A two-helix minibinder on a helix-turn-helix protein, substitution by substitution

The surface this binder covers is a greasy patch of helices with charged residues scattered around it. It belongs to a DNA-binding helix-turn-helix protein, and the binder is a 75-residue minibinder.

Target sequence: MSDFRIKDEQLKELGDYLKKVRESKDYSYGQVAAYTNLNKKEIFMLENGQKKKPNPFYLKALSAFYKIDLSKLYKIIGYMDNEGEMSDEIEDYKIDDEMLNLLKLLDVKSQKNILNEMVEKIEYIKLKNGDYKEAEALIQKTKEKIDEL
Starting binder: SEEEELEEEEATLEAMFRTNVMRMAFGLVFQDIYKKAGDTRNYNISLAKWKEADANVDLIEEFLGEVRAQLEALQ

Structure prediction before any mutation:
């Protein structure tokens, strides 16, 4: 007997929808956690598709707080019969995921090396073209985090 | 066990950290590409993706600190 398993694409779609709702209402994770008595980290992980079997009571609490349709949340991940449609925004996200998945085929040392080369090339181009000041903070923060890999 | 659950959570957060750092780097590359192409819409999208990944990295570091402190307390 095979176990029920929610596809990563479904988990991503659910998380993206919940994130859009929270951000459209200008709520932080902490505010949502306080009002729903849910764990802030669990909400963050849910929004990022990291909860492989989303807790249906979490979804119920979130839908009640956000005043959104619980059945829509259940349909996205197959807890309820099919419906819904997500459209053009998913295409842009899908391309980014494909690039990420290719890098994940490499070990972390190789990932770090490639990311460093990418950022150093951008830095060189900006220094040569005189555009470095506008991007300096973003470049330095990104390099710092790559070094922490 | 509690320790095993925390270790699994730590591993998940570490994987999320790596993914978001990759998104920061991609954000810089695509910002440059779209700026040179004069594509303001996609430049702004790329910048927003960088900012989102940067914010996620900060939260992940906070959560990792909490998980690692809890693991240390179990020793």
């Amino acid at each position: 007997m095979s176990d029920f398993r929610i596809k990563d694409e479904q988990l991503k779609e659910l998380g993206d929808y919940l994130k859009k709702v929270r951000e459209s209402k200008d709520y932080s994770y902490g505010q949502v956690a306080a009002y729903t008595n849910l764990n802030k980290k669990e909400i963050f992980m849910l929004e990022n598709g990291q909860k492989k079997k989303p807790n249906p009571f979490y979804l119920k609490a979130l839908s009640a707080f956000y005043k959104i349709d619980l059945s829509k949340l259940y349909k996205i991940i197959g807890y309820m019969d099919n419906e819904g449609e997500m459209s053009d925004e998913i295409e842009d996200y899908k391309i980014d995921d494909e690039m990420l998945n290719l890098l994940k085929l490499l070990d972390v040392k190789s990932q770090k090396n490639i990311l460093n080369e990418m950022v150093e090339k951008i830095e060189y181009i900006k220094l040569k073209n005189g555009d470095y000041k506008e991007a300096e903070a973003l470049i330095q923060k990104t390099k710092e985090k790559i070094d922490e890999l | 066990s509690e320790e095993e659950e925390l270790e699994e959570e730590e591993a998940t957060l570490e994987a999320m950290f790596r993914t978001n750092v990759m998104r920061m780097a991609f954000g810089l590359v695509f910002q440059d590409i779209y700026k040179k192409a004069g594509d303001t819409r996609n430049y702004n999208i790329s910048l927003a993706k960088w900012k989102e990944a940067d914010a996620n990295v900060d939260l992940i570091e906070e959560f990792l600190g909490e998980v690692r402190a809890q693991l240390e307390a179990l020793q």

On the target, Met99, Leu100, Leu103, Met118, Val119, Leu138 and Ile139 form the greasy part, while Lys104, Lys126, Lys141, Lys145, Asp96 and Glu134 supply charge. The binder's first helix lays Met22, Phe26 and Leu28 on the greasy part, and its second helix adds charged contacts, such as Asp54 with the target's Lys141. Every structure and outcome here is computed, not measured in a laboratory.

Problem: What does a candidate with Met24 to Glu, Leu28 to Ala and Phe30 to Met do to predicted binding?
Solution: It is predicted to bind far less well, so the start remains the running best. In the start, Met24 lies along the target's Lys141, Thr142 and Lys145, Leu28 sits among Val119, Leu138, Ile139 and Thr142, and Phe30 meets Met99. The model cannot place the new side chains reliably, so the contacts don't show which substitution does the harm.

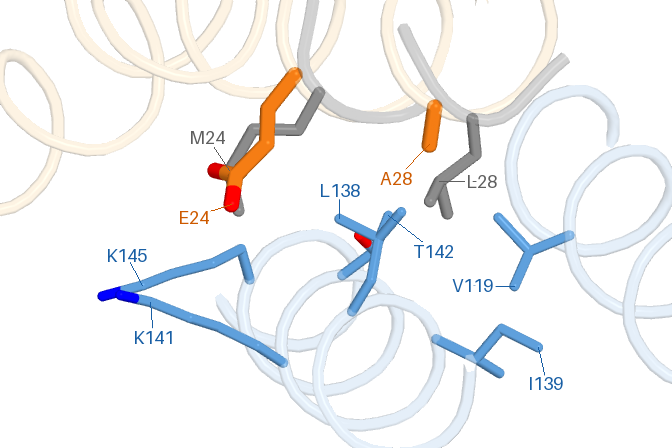
Close-up of Leu28 to Ala and Met24 to Glu, with the old side chains gray, the new ones orange and the target's residues, including Val119, Leu138 and Lys141, blue. Throughout, dashed lines are the polar contacts of just the one model drawn; some don't hold up in repeat predictions, and the text doesn't count them.

Problem: Does the candidate with Phe26 to Leu and Glu52 to Lys bind the target less well than the running best?
Solution: No, it is predicted to bind far better, and both substitutions are carried forward. Leu26 keeps Phe26's contacts with the target's Met99, Leu100 and Met118 but gives up Leu103. Glu52 loses its salt bridge to the target's Lys19, and Lys52 only grazes Gly78. The whole binder also shifts on the surface, and these contacts alone don't explain so large a gain.

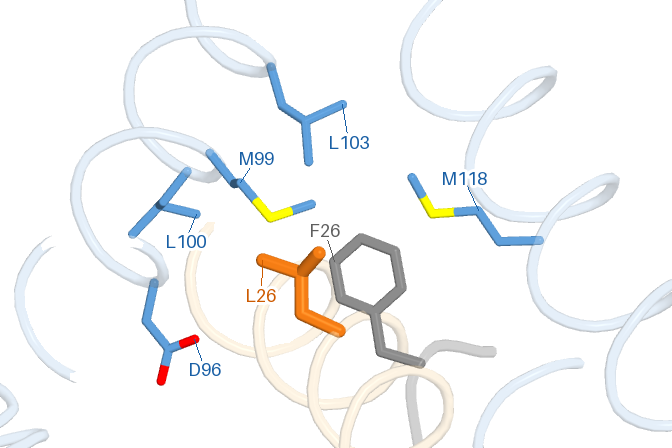
Close-up of Phe26 to Leu beside the target's Met99, Leu100, Leu103 and Met118.

Problem: Could Leu47 to Glu, Asp54 to Glu and Leu59 to Val cost the binder some of its grip on the target?
Solution: Yes, the predicted grip loosens greatly, and the running best stands. Leu47 had a light contact with the target's Leu138, which Glu47 doesn't hold. Glu54 keeps the salt bridge to Lys141. Leu59 rested on Tyr79, whereas the smaller Val59 meets Lys53 instead. Since the acid at 54 keeps its partner, the other two changes look likelier to matter, but the trio can't settle it.

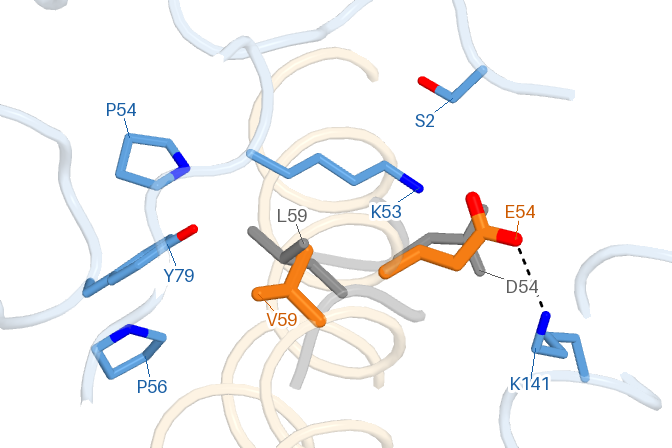
Close-up of Leu59 to Val and Asp54 to Glu near the target's Lys53, Tyr79 and Lys141.

Problem: Do Thr19 to Trp and Ala48 to Val weaken or strengthen the binder's grip on the target?
Solution: They weaken it badly, by prediction, and neither is kept. Thr19 touches the target's Leu100 and Lys104, and the much larger Trp19 keeps only Lys104. Ala48 sits lightly by Phe4 and Met86, while Val48 has no lasting contact. Phe30 also loses Ile95. Perhaps the added bulk fits poorly, though the pair doesn't say at which position.

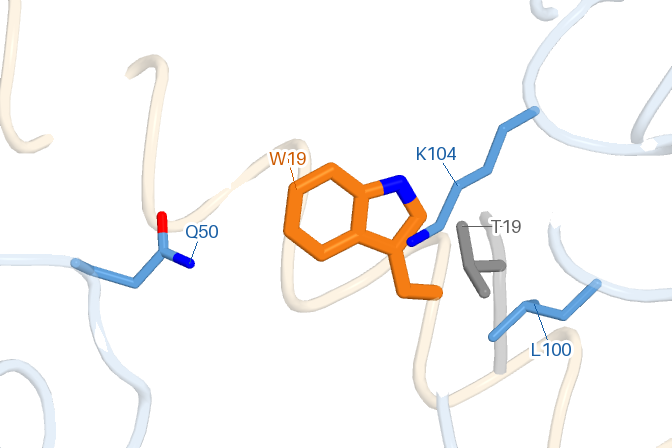
Close-up of Thr19 to Trp with the target's Leu100 and Lys104.

Problem: What is the binding consequence of Thr19 to Asp, Gln31 to Met and Asn56 to Arg?
Solution: Binding is predicted to improve, and all three join the running best. Asp19 forms a salt bridge with the target's Lys104. Met31 rests on Leu138, which Gln31 only brushed. Arg56 replaces Asn56's faint touches with a hydrogen bond to the backbone of Gly78, contacts with Tyr79 and Met80, and a salt bridge to Asp81. Opposite charges at 19 and 56 probably help, but the credit is shared.

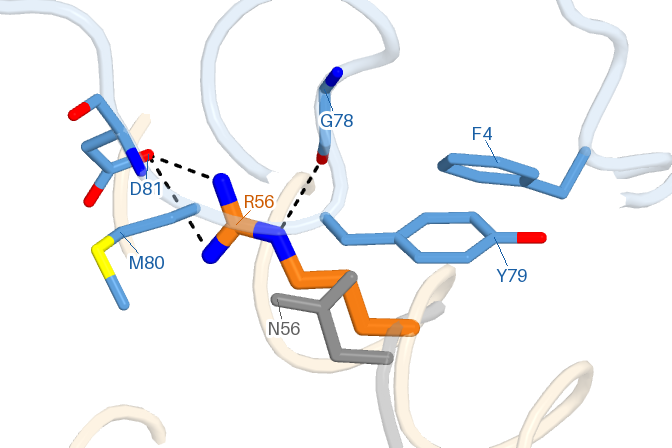
Close-up of Asn56 to Arg with the target's Gly78, Tyr79, Met80 and Asp81.

Problem: Does the candidate with Val21 to Leu, Met22 to Phe and Phe30 to Val bind less well than the running best?
Solution: Yes, far less well in the prediction, so it is dropped. Leu21 keeps Val21's contacts with the target's Lys145, Ile146 and Leu149. Phe22 gains Met99 but loses Lys104 and Gln111. Val30 no longer holds Met99 as Phe30 did, probably because it is smaller. Phe17 also loses Lys145 and Glu148.

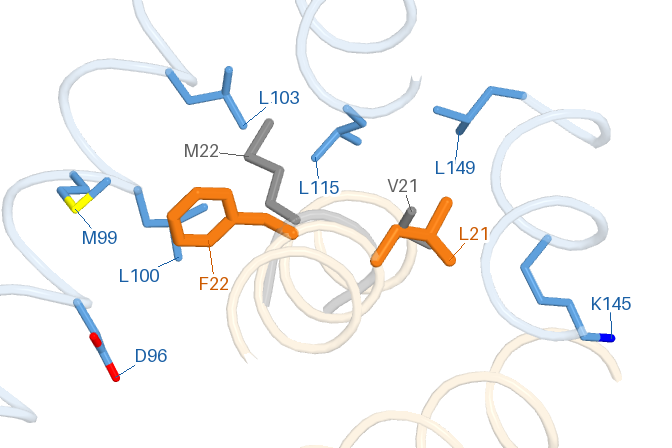
Close-up of Met22 to Phe and Val21 to Leu near the target's Met99, Leu100, Leu103 and Lys145.

Problem: Could Leu28 to Ala, on its own, cost the binder some of its grip?
Solution: Yes, the predicted grip loosens greatly, and Leu28 stays. Leu28 nestles among the target's Val119, Leu138, Ile139 and Thr142, and Ala28 manages only faint touches to Ile122 and Leu138. With nothing else changed, the likely reason is the loss of greasy bulk at this spot.

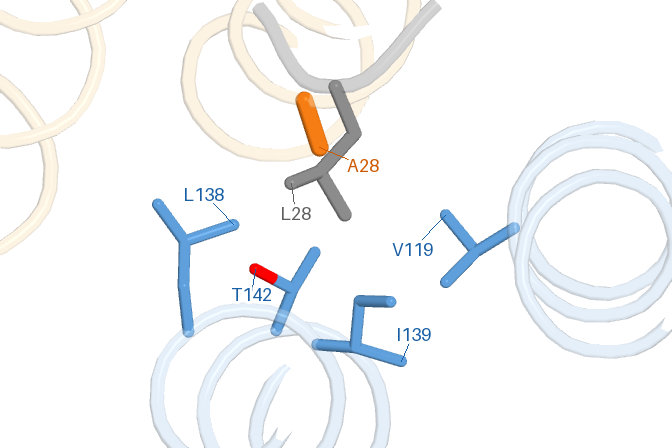
Close-up of Leu28 to Ala with the target's Val119, Leu138, Ile139 and Thr142.

Problem: Do Leu13 to Asn, Lys36 to Val and Phe63 to Val weaken or strengthen the grip on the target?
Solution: They weaken it greatly, by prediction, and the running best is unchanged. Leu13 sits on the target's Pro56, and Phe63 covers Lys53, Asn55 and Pro56. Neither replacement holds a steady contact, nor does Val36, where Lys36 had grazed Ile125. The binder shifts too. Losing greasy surface at 13 and 63 is a plausible cause, though the three aren't separated.

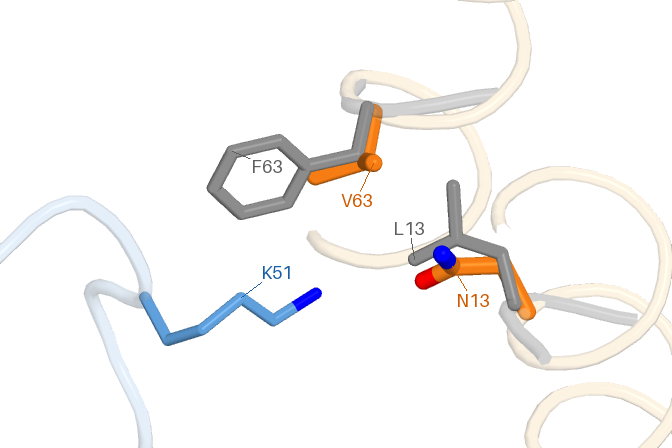
Close-up of Phe63 to Val and Leu13 to Asn, with the old binder laid onto the new pose and the target's Lys51 drawn.

Problem: What happens to binding when Asp19 to Met and Arg56 to Tyr are combined?
Solution: It is predicted to fall sharply, so both residues revert. Asp19's salt bridge to the target's Lys104 gives way to a Met19 contact with Leu100. Arg56 loses its links to Gly78 and Asp81, and Tyr56 touches Phe4 and Tyr79. Both substitutions discard a charge that had an opposite partner, which may be why the few new contacts elsewhere don't compensate.

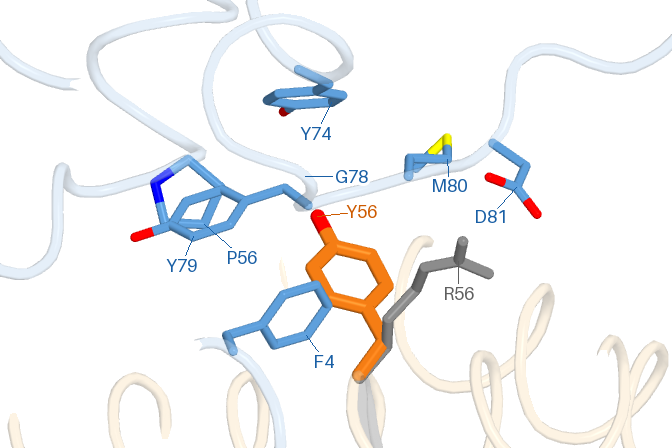
Close-up of Arg56 to Tyr around the target's Phe4, Tyr79, Met80 and Asp81.

Problem: Does the candidate with Asp19 to Trp and Lys49 to Tyr bind the target less well than the running best?
Solution: Yes, far less well by prediction, and it goes no further. Trp19 still touches the target's Lys104 but can't form Asp19's salt bridge. Lys49 pairs with Asp96 and lies on Tyr93, while Tyr49 keeps Asp96 through a hydrogen bond. Two salt bridges are gone, a likely part of the loss.

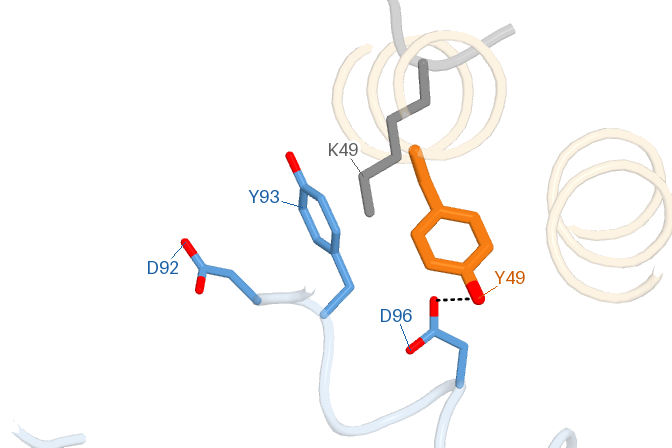
Close-up of Lys49 to Tyr with the target's Asp92, Tyr93 and Asp96.

Problem: Could Met24 to Ala and Leu47 to Arg cost the binder some of its grip?
Solution: Yes, the modelled grip loosens greatly, and the running best holds. Met24 lies on the target's Lys141 and Thr142, and Ala24 is probably too short to keep them. Leu47's light touch on Leu138 also disappears with Arg47. Trp50 loses Lys141 as well, and the shares of blame stay unknown.

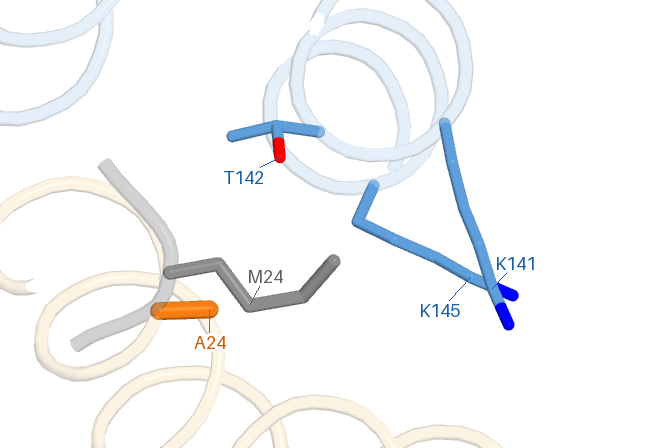
Close-up of Met24 to Ala near the target's Lys141, Thr142 and Lys145.

Problem: Does Asp19 to Thr, tried alone, weaken or strengthen the grip?
Solution: It weakens it, by prediction, so Asp19 stays. Thr19 touches the target's Leu100 and Lys104, but the salt bridge to Lys104 is gone, and so is one between the binder's Arg23 and the target's Asp97. As the only change, it suggests that the negative charge at 19 is worth more than the extra contact.

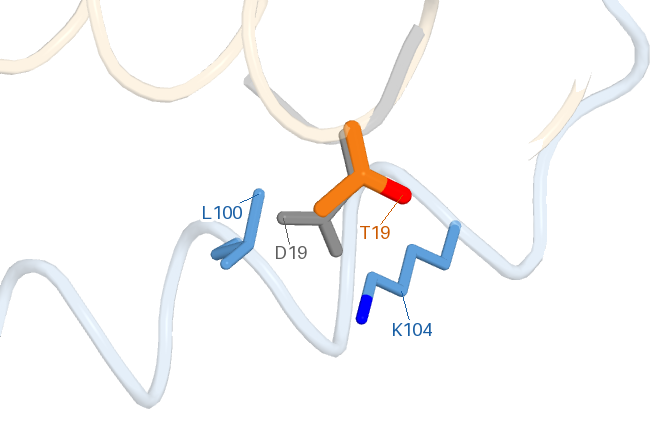
Close-up of Asp19 to Thr with the target's Leu100 and Lys104.

Problem: What is the effect on binding of Leu13 to Ile with Met24 to Lys?
Solution: Binding is predicted to be much reduced, and neither is kept. Ile13 only skims the target's Pro56, where Leu13 sat firmly. Lys24 keeps Thr142 but loses Lys141. A positive charge beside that lysine is probably unwelcome, though the change at 13 may contribute.

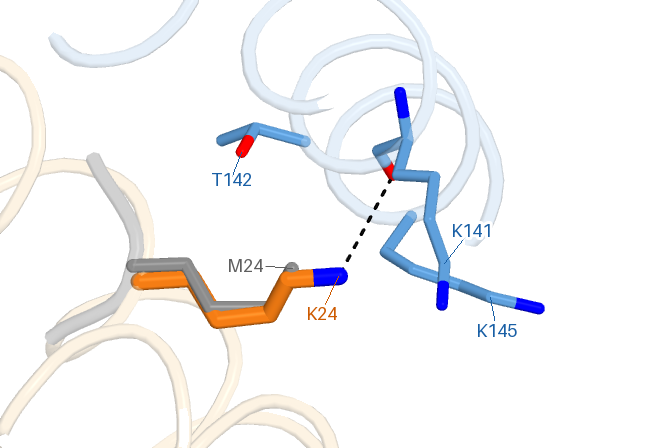
Close-up of Met24 to Lys beside the target's Lys141, Thr142 and Lys145.

Problem: Does the candidate with Leu26 to Gln, Asp54 to Lys and Leu59 to Ile bind less well than the running best?
Solution: Yes, far less well in the prediction, and it is set aside. Gln26 swaps greasy contacts with the target's Met99 and Leu100 for a hydrogen bond to the backbone of Asp96. Lys54 sits against Lys141, where Asp54 had a salt bridge, and Asp58 loses its own bridge to Lys141. Ile59 keeps Phe4 and Tyr79. Like charges at 54 are a probable factor, but not an isolated one.

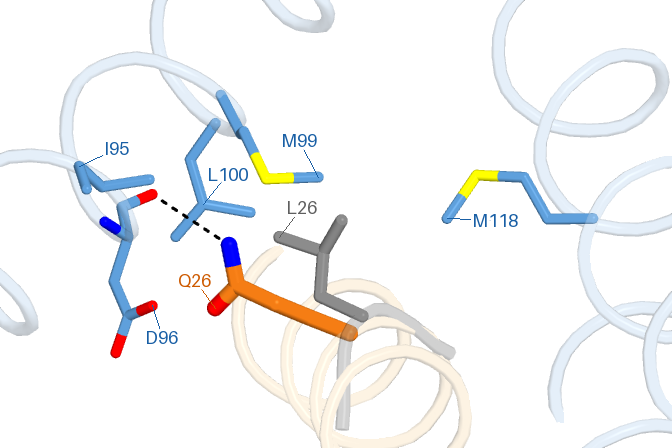
Close-up of Leu26 to Gln with the target's Asp96, Met99 and Leu100.

Problem: Could Phe17 to Gly, Ala25 to Val and Arg56 to Asn cost the binder some of its grip?
Solution: Yes, the predicted grip loosens greatly, and all three are rejected. Phe17 covers the target's Lys145, Glu148 and Leu149, and Gly17, having no side chain, covers nothing. Asn56 gives up Asp81 and the Gly78 backbone for Phe44. Val25 actually gains Leu115, Met118, Val119 and Ile146, so the losses at 17 and 56 are the likelier causes.

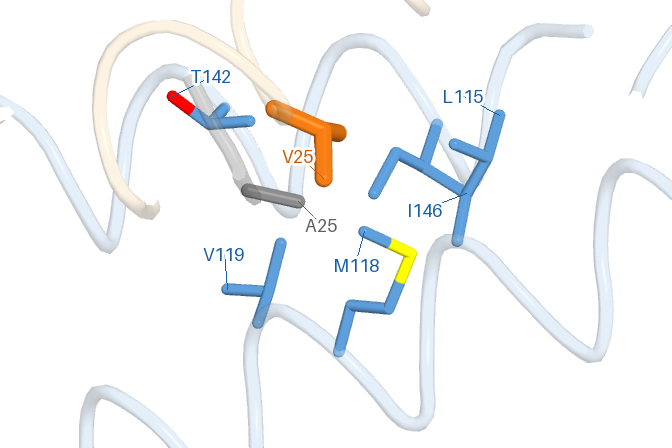
Close-up of Ala25 to Val with the target's Leu115, Met118, Val119 and Ile146.

Problem: Do Glu8 to Pro, Asp19 to Glu and Ala25 to Val weaken or strengthen the grip?
Solution: Neither, as the predicted grip is essentially unchanged, and the running best is retained. Pro8 keeps the target's Phe57. Glu19 keeps the salt bridge to Lys104 and adds Leu100, which fits a need for an acid there. Val25 again gains greasy contacts, but hydrogen bonds from Glu5 to Asn37 and from Thr12 to Lys60 are lost, perhaps balancing the gains.

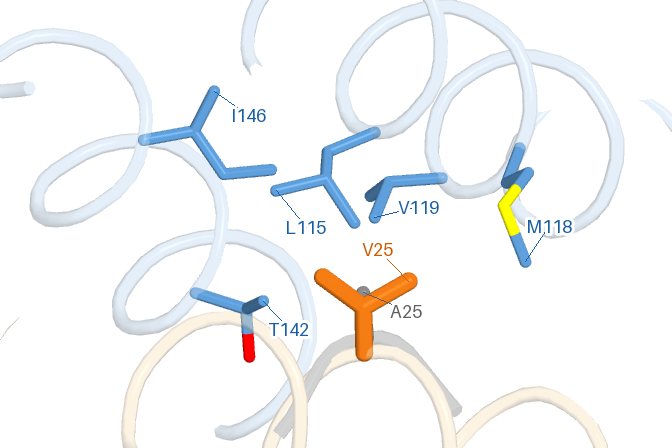
Close-up of Ala25 to Val in this candidate, with the target's Leu115, Met118, Val119 and Ile146.

Problem: What does Asn42 to Arg, made alone, do to binding?
Solution: It is predicted to improve it, and Arg42 is carried forward. Asn42 merely brushes the target's Asp92, whereas Arg42 forms salt bridges with both Glu89 and Asp92. A positive charge facing two acids is the likely reason. Nearby, Ile45 gains Ser87 and Lys49 gains Met86.

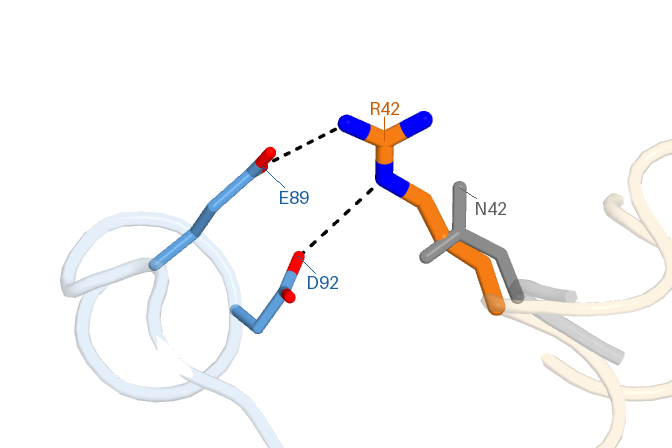
Close-up of Asn42 to Arg with the target's Glu89 and Asp92.

That candidate is the overall best, predicted to bind far better than the start. It carries Phe26 to Leu, Glu52 to Lys, Thr19 to Asp, Gln31 to Met, Asn56 to Arg and Asn42 to Arg.

Final binder: SEEEELEEEEATLEAMFRDNVMRMALGLVFMDIYKKAGDTRRYNISLAKWKKADARVDLIEEFLGEVRAQLEALQ

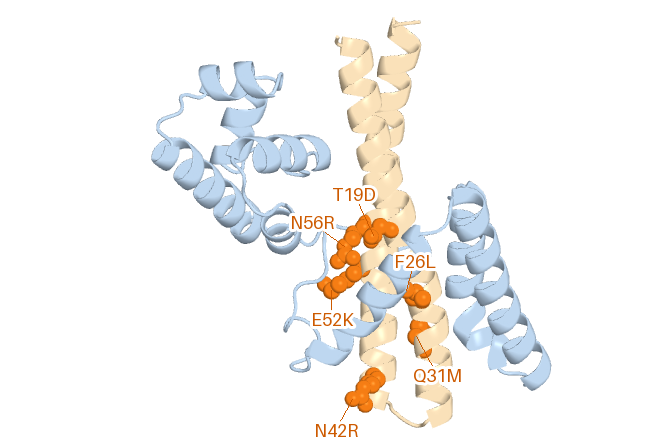
The whole final complex, with the target pale blue, the binder pale orange and the side chains that differ from the start as orange spheres.

What does this target want from a binder? The predictions favor a greasy first helix with charges matched around it. Position 28 has the clearest case for a full-sized greasy side chain, since alanine alone is costly there. Position 24 seems to want a long, uncharged one: alanine, lysine and glutamate all appear in losing candidates, though never alone. Leucine suits position 26, and Leu13, Phe17, Phe30 and Phe63 look worth keeping, on evidence from combined changes.

Charge should answer charge. Position 19 favors an acid facing the target's Lys104: threonine alone is worse, and glutamate appears in a candidate that breaks even. Arginine at 42 suits Glu89 and Asp92, with support from a change made alone. Arginine at 56 suits Asp81, and an acid at 54 suits Lys141, both with less certainty because other changes came along. What the predictions advise against is trimming greasy side chains that are already buried in contacts, or removing or reversing a charge that has an opposite partner.